# Fitting a minibinder to a bacterial phosphatase domain

How do you grip a surface that is both charged and greasy? Our site is mostly helical and mixes glutamates, which are costly to strip of water, with tyrosines, a leucine and small polar residues. It belongs to a bacterial phosphotyrosine protein phosphatase I domain-containing protein.

Here is the target: MNLLFICSQNKRRSLTAEKIFNGYNGHRAYSAGTESNSRIKVTPGLLKQADIIFCMEKKHVRRIREKYPDIVDGKKLICLNIHDDYEFMDRELQELLESYVYEYIS

And here is our starting minibinder, 84 residues long: NMTMQQARDFFERMSDFMPRFLRKYVRDREQAERLQRQFNEIYRQYQQVARRYAGDEAEGQRHAQPVLNQLFALHRQARAAAQQ

Co-folded model of the target and the binder:
């Protein structure tokens, strides 16, 4: 499956998720941010290719639904409720991501 | 489904993670203790599956999946408790 992880700036939370899940059980992981200063900004193309979209917070869910409603309304969307409290590849962040995401990709 | 090695690694990581998470994020100490006891029971059930089906990957995966589903449900409960 194609897994898309979304946070605000795509520098810490969503990039961490991409790194740890890409290649797991043959899945492909991608990440993007909702904000203009993101490492990689969310695009219609990234949303369209995703089989599952994981958002770190409800505000990210709202942002992509408002901006791309026709694409997002047909997608499986999971909100993880992981706040911006972690550095890139923080061990606790990895553990939280694993504990939540594995049930969807095993 | 997880392989038996993936499930073993996940349970080992969760056995270290769960007490730290419950201590740090769950304010209600009685609820934290109940969640810890539930985790310990789920882990014990997993260990029984792993021993019984050692060397039989297909049967191991089949019998481990319900135990993994209980772990995923428990983790969702622990996260909900942390938000109280």
């Amino acid at each position: 499956m194609n897994l898309l992880f979304i946070c605000s700036q795509n520098k810490r939370r969503s990039l961490t998720a991409e790194k740890i899940f890409n290649g797991y059980n043959g899945h492909r992981a991608y990440s993007a941010g909702t904000e203009s200063n993101s490492r990689i900004k969310v695009t219609p193309g990234l949303l369209k290719q995703a089989d599952i979209i994981f958002c770190m917070e409800k505000k990210h869910v709202r942002r992509i639904r408002e901006k791309y409603p026709d694409i997002v309304d047909g997608k499986k969307l999971i909100c993880l409720n992981i706040h911006d409290d972690y550095e890139f590849m923080d061990r606790e962040l990895q553990e939280l991501l694993e504990s939540y995401v594995y049930e969807y990709i095993s | 489904n997880m392989t038996m090695q993936q499930a073993r690694d996940f349970f080992e990581r969760m056995s270290d993670f769960m007490p730290r998470f419950l201590r740090k994020y769950v304010r209600d100490r009685e609820q934290a203790e109940r969640l810890q006891r539930q985790f310990n029971e789920i882990y014990r059930q997993y260990q029984q599956v792993a021993r019984r089906y050692a060397g039989d990957e297909a049967e191991g995966q089949r019998h481990a999946q319900p135990v993994l589903n209980q772990l995923f449900a428990l983790h969702r409960q622990a996260r909900a408790a942390a938000q109280q």

Every structure and outcome here is computed; nothing was measured. Each candidate is made from the best design so far, which I call the parent, and is compared with it. Residues are the binder's unless I assign them to the target.

## D16G, Q38R and Q61R

We begin with one change in each of the three helices. The starting design has no reliable placement, so the old contacts are unknown. This candidate comes out far ahead in the prediction and becomes the parent. Yet none of the new residues steadily touches the target. The shift toward positive charge may suit an acidic site, but we cannot separate the three changes.

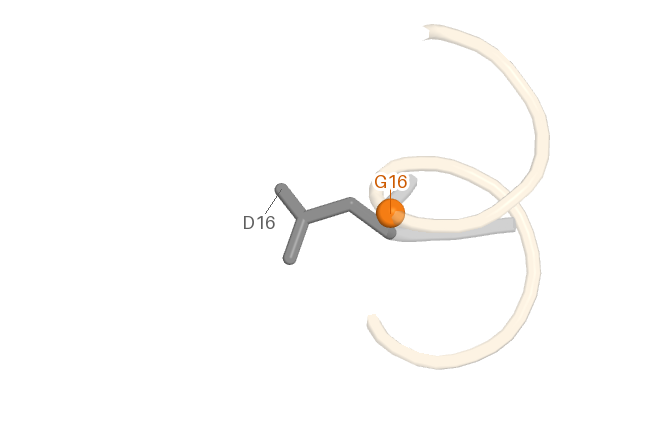
D16G, with the old side chain gray and the new one orange; target residues, blue in close-ups, are too distant to appear. Only one of the repeated predictions is pictured each time, with dashes for its possible hydrogen bonds; a bond that most other predictions lack is treated as absent in the text.

## F21M

F21, on helix 1, rests against target L96. With methionine there, the predicted effect is strongly negative. M21 only grazes target Y100, while Q83 picks up a contact with target N81. A flexible chain probably covers the leucine less well than a broad ring does.

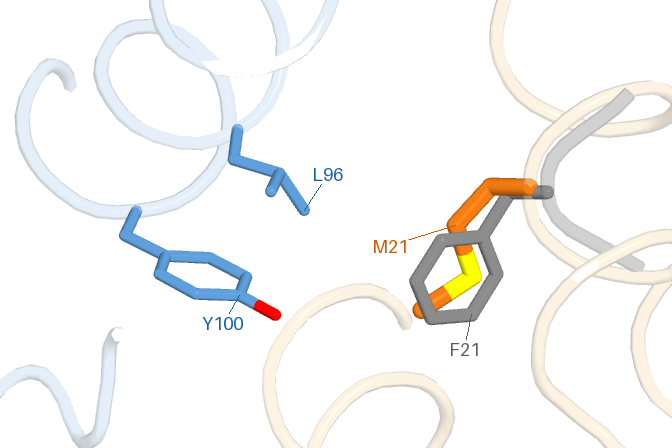
F21M beside target L96 and Y100.

## R13V, R20P and K24E

Along helix 1, R13, R20 and K24 form salt bridges to target E98, E95 and E92, respectively. Replace all three, and the design is far less likely to bind, by the model. It has no dependable position on the target. Lost charge pairing, repulsion from the new glutamate and a helix-breaking proline could all contribute.

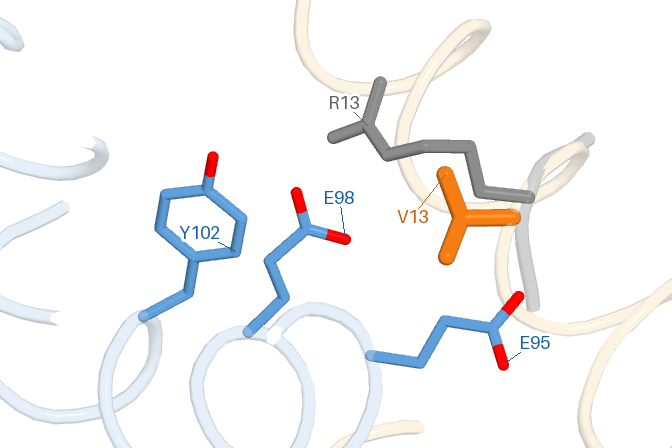
R13V overlaid on the parent's pose, near target E95, E98 and Y102.

## D9G

D9 sits on helix 1 without any lasting target contact. Glycine here is predicted to be highly deleterious, and the binder's placement becomes uncertain. Contacts don't explain this. Glycine may loosen this stretch of helix, although the parent accommodates one at position 16.

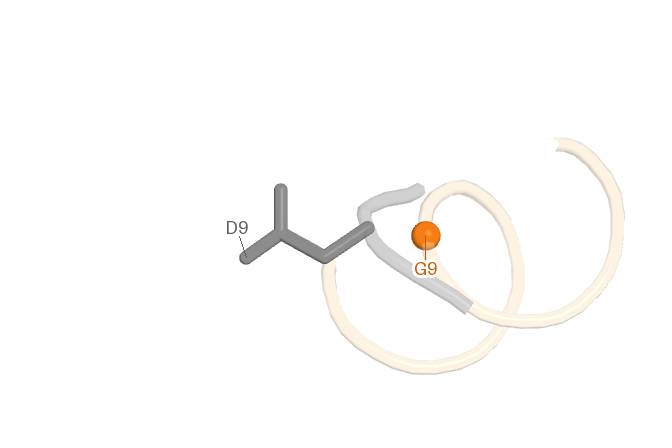
D9G, with no target residue near enough to draw.

## Y25H

Farther along helix 1, Y25 hydrogen-bonds to target E92. Histidine is predicted to be about neutral, so the parent keeps its tyrosine. H25 bonds to the same glutamate, which suggests that either polar ring can do this job.

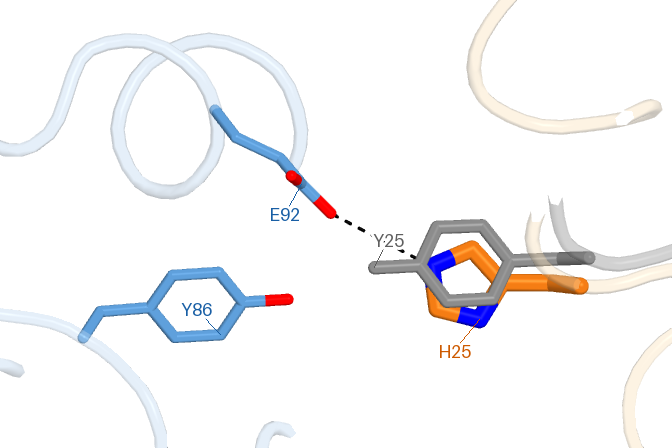
Y25H with target Y86 and E92.

## F10K

F10, on helix 1, lies against target E98 and Y102. The lysine candidate is expected to be a much weaker binder, and no clear complex emerges. Notice that positive charge near a glutamate is not enough: this position seems to need the ring's nonpolar surface.

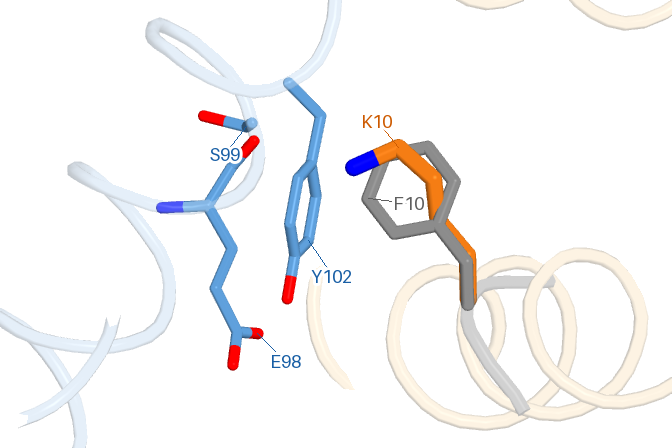
F10K on the parent's pose, with target E98, S99 and Y102.

## N1G, R51E and A58R

N1, in the opening loop, brushes target N25 and S106. R51 on helix 2 and A58 on helix 3 have no regular partners on the target. The predicted effect is positive, and all three changes carry forward. G1 makes a backbone hydrogen bond to target N25, while E51 and R58 stay out of contact. Glycine's flexibility may help the terminus settle, but its contribution is not isolated.

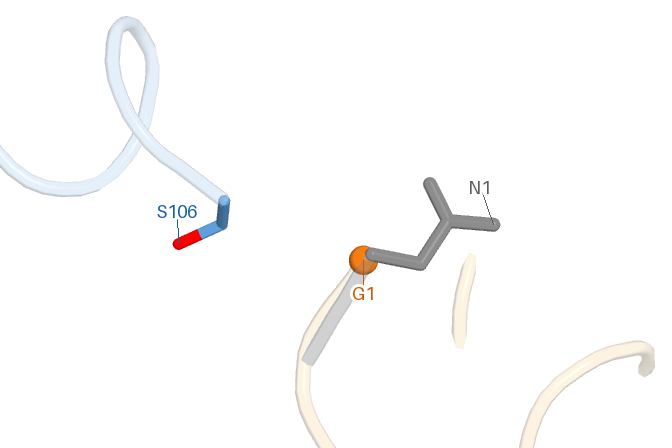
N1G near target S106.

## Q6H, F10W and R13G

On helix 1, Q6 touches target Y24 and hydrogen-bonds to target N25, F10 meets target E98 and Y102, and R13 pairs with target E98. This candidate comes out far behind in the prediction, with no trustworthy arrangement. Glycine cannot form the salt bridge, and the bulkier rings may fit poorly.

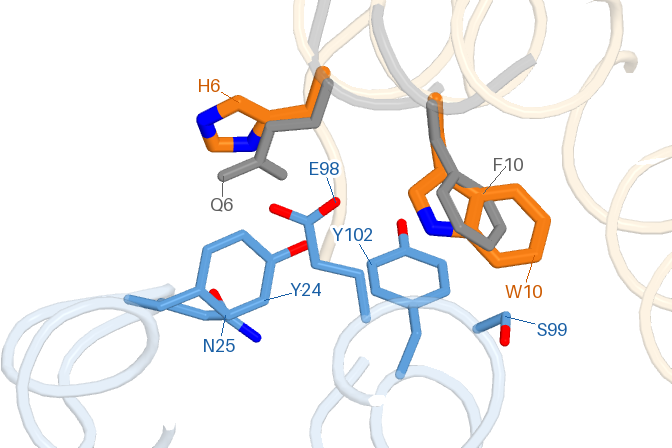
F10W and Q6H among target Y24, N25, E98, S99 and Y102.

## M2H, F10L and F21V

M2 in the loop and F10 on helix 1 both contact target Y102, while F21 covers target L96. By the model, the changed design is much less likely to bind. We have no reliable new contacts to inspect, but each change plausibly takes nonpolar surface from the interface.

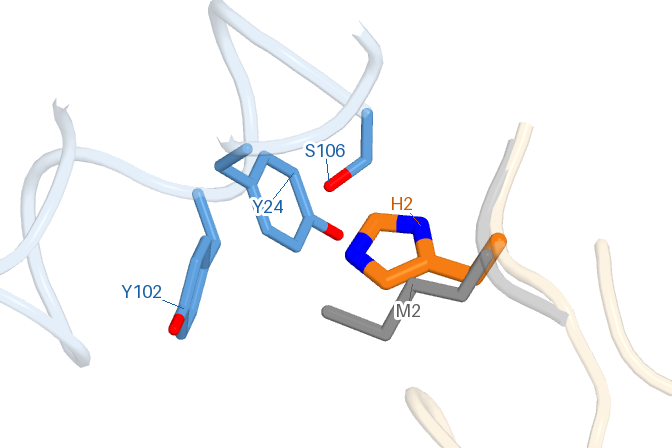
M2H overlaid on the parent's pose, near target Y24, Y102 and S106.

## F17L, F21A and F72M

On helix 1, F17 spans target E95, L96 and S99, and F21 shares that leucine. F72, on helix 3, leans on target Y102 and E103. Replacing all three rings is predicted to be severely deleterious. The complex is unresolved, perhaps because smaller side chains leave gaps in the packing.

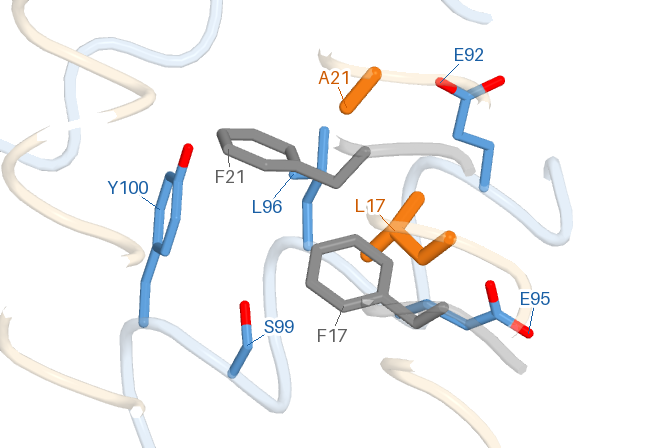
F17L and F21A facing target E92, E95, L96, S99 and Y100.

## G1S, M2R and F10A

In the loop, G1 bonds to target N25, and M2 joins helix 1's F10 against target Y102. We get a design expected to be a far weaker binder, with no settled location. Stripping nonpolar cover from that tyrosine is a likely cause.

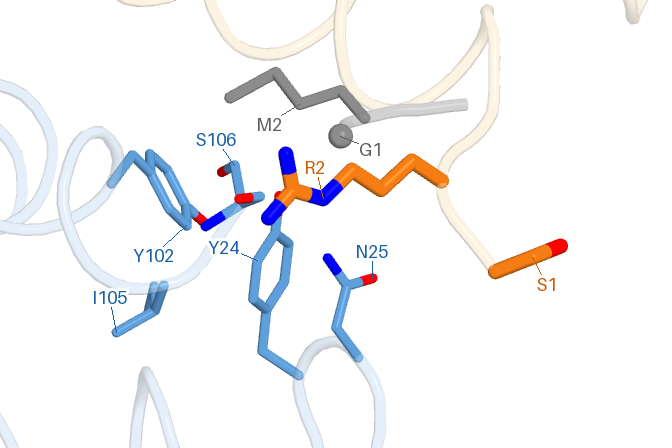
M2R and G1S on the parent's pose, with target Y24, N25, Y102, I105 and S106.

## G1N, N40D and R79Q

Here G1, bonded to target N25, reverts to asparagine. N40 on helix 2 has no stable contact, and R79 on helix 3 lies along target Y100. The predicted effect is large and negative, leaving the placement in doubt. Reduced positive charge or a shorter reach at position 79 may matter, as may the reversion.

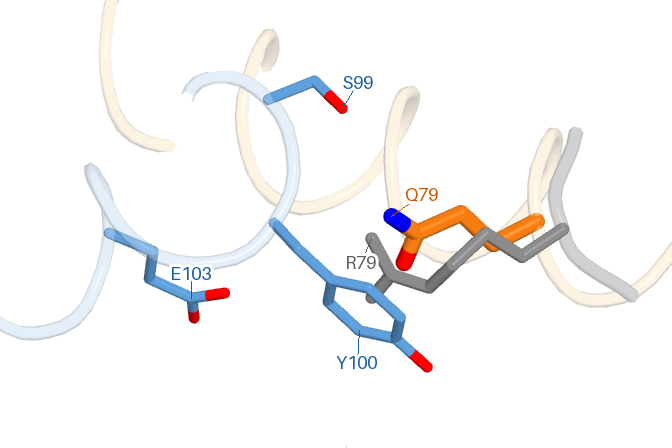
R79Q beside target S99, Y100 and E103.

## R13Y

Now R13 changes alone. From helix 1, it both presses against target E98 and forms a salt bridge with it. Tyrosine comes out far behind in the prediction, and no credible complex remains. A neutral ring apparently cannot replace arginine's charge and flexible reach.

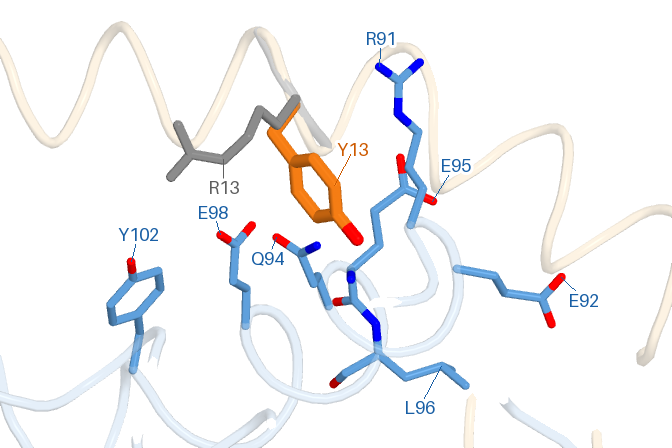
R13Y on the parent's pose, with target residues including E95, E98 and Y102.

## R13N, F72T and R79F

R13 pairs with target E98; on helix 3, F72 meets target Y102 and E103, and R79 meets target Y100. The model makes this candidate far less likely to bind and cannot place it reliably. Losing R13 may be enough, so we learn little about the other two positions.

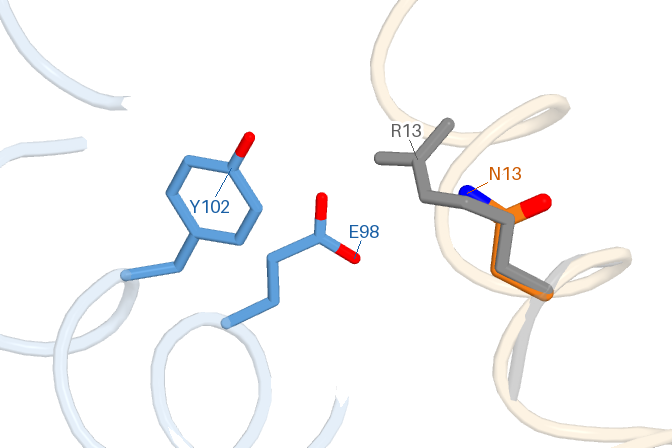
R13N overlaid on the parent's pose, near target E98 and Y102.

## F10L, R20H and R79I

On helix 1, F10 contacts target E98 and Y102, and R20 pairs with target E95. R79 reaches target Y100 from helix 3. Together, the changes are predicted to be strongly deleterious, with no well-defined interface. Giving up a ring and two positive charges probably harms both packing and attraction.

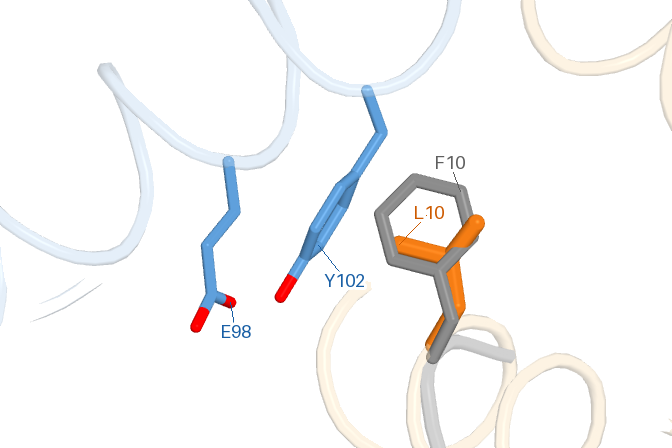
F10L on the parent's pose, beside target E98 and Y102.

## M14G, R20Y and Y25V

These all lie on helix 1. M14 touches target S99, R20 bridges to target E95, and in this parent Y25 hydrogen-bonds to target Y86 and E92. The result is expected to be a much weaker binder, and its position is unclear. A plausible reading is that glycine loses the packing, tyrosine the charge and valine the hydrogen bonds.

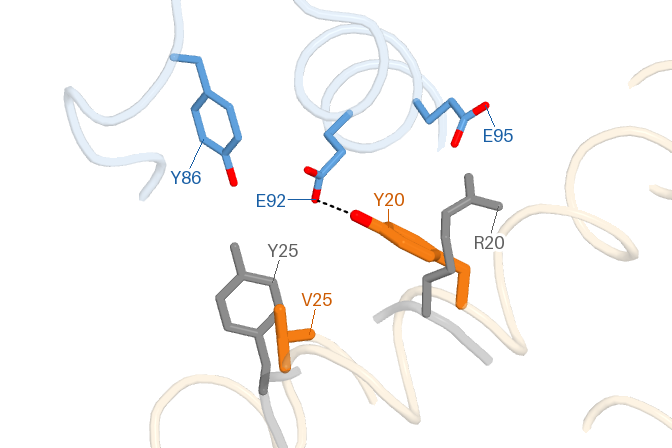
R20Y and Y25V with target Y86, E92 and E95.

## F10Y, R13H and F72D

F10 and R13 on helix 1 share target E98, while F72 on helix 3 adjoins target Y102 and E103. The predicted effect is sharply negative, and no convincing complex forms. Aspartate may be repelled by target E103, histidine is mostly uncharged, and tyrosine adds a hydroxyl to accommodate.

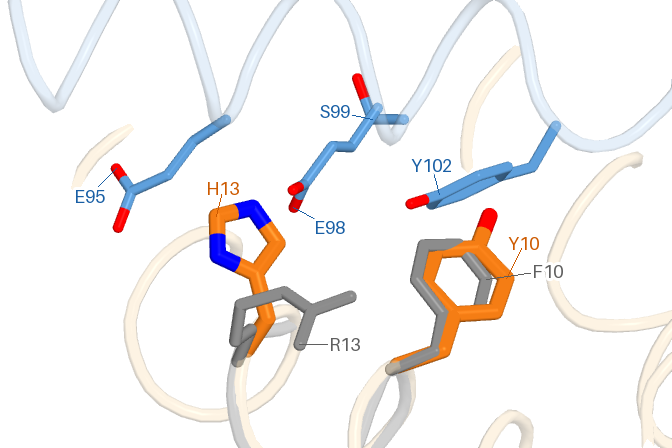
R13H and F10Y on the parent's pose, with target E95, E98, S99 and Y102.

## H75L

H75, on helix 3, sits against target S99 and hydrogen-bonds to its backbone. Leucine is predicted to be beneficial, and this candidate becomes the parent. L75 keeps the packing, and R79 now bonds to that backbone. The likely advantage is that leucine is easier to bury, while the target's backbone still has a polar partner.

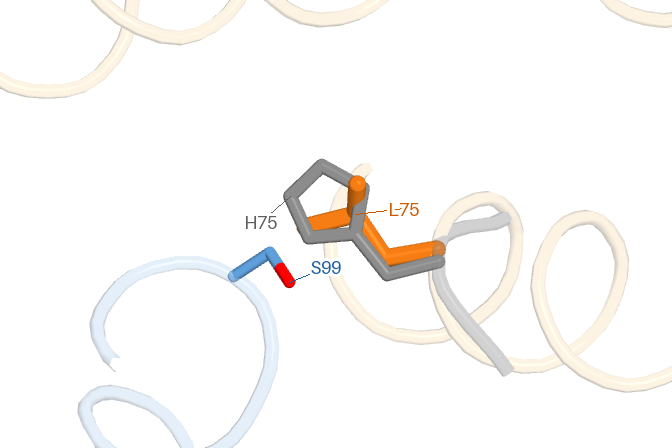
H75L against target S99.

## G1Q, Q6E and E12R

In this parent, the loop's G1 only skims target N25 and S106. On helix 1, Q6 touches target Y24 and bonds to target N25, while E12 has no persistent contact. The candidate comes out behind in the prediction, so the parent stays. Q1 gains a backbone-to-backbone hydrogen bond with target S106, which M2 now also touches. E6 still meets target Y24 but loses the bond to target N25. That loss, perhaps because glutamate lacks glutamine's amide donor, may outweigh the gains.

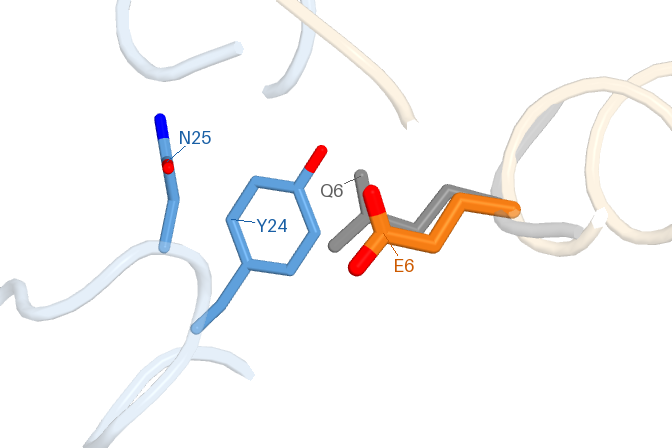
Q6E beside target Y24 and N25.

## What this target wants

The best design carries N1G, D16G, Q38R, R51E, A58R, Q61R and H75L, and comes out far ahead of the start in the prediction, with a confidently modelled interface.

Its sequence is: GMTMQQARDFFERMSGFMPRFLRKYVRDREQAERLQRRFNEIYRQYQQVAERYAGDEREGRRHAQPVLNQLFALLRQARAAAQQ

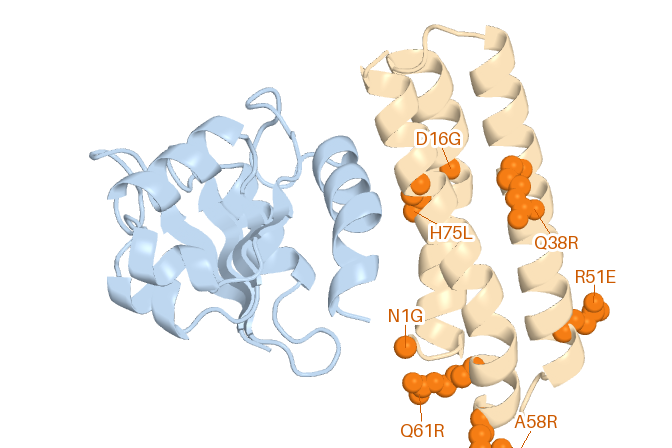
The final complex, with the target pale blue, the binder pale orange and side chains that differ from the start as orange spheres.

The predictions favor a nonpolar core on helices 1 and 3. F10 and F72, joined by M2 from the loop, gather around target Y102. F17 and F21 cover target L96, and M14 and L75 meet target S99. Single changes support phenylalanine at 10 and 21 and leucine at 75.

Around that core, they favor long, positive side chains. R13, R20, K24 and R76 pair with target E98, E95, E92 and E103, respectively, though only R13 is tested alone. Hydrogen bonds complete the interface: Q6 to target N25, R79 to the backbone of target S99, and Y25 to target Y86 and E92, with histidine at 25 doing about as well.

By the model, avoid trading away the core rings, even for a positive charge, and avoid neutralizing the salt bridges. Be wary, too, of glycine at position 9, where a residue with no lasting target contact still appears to matter.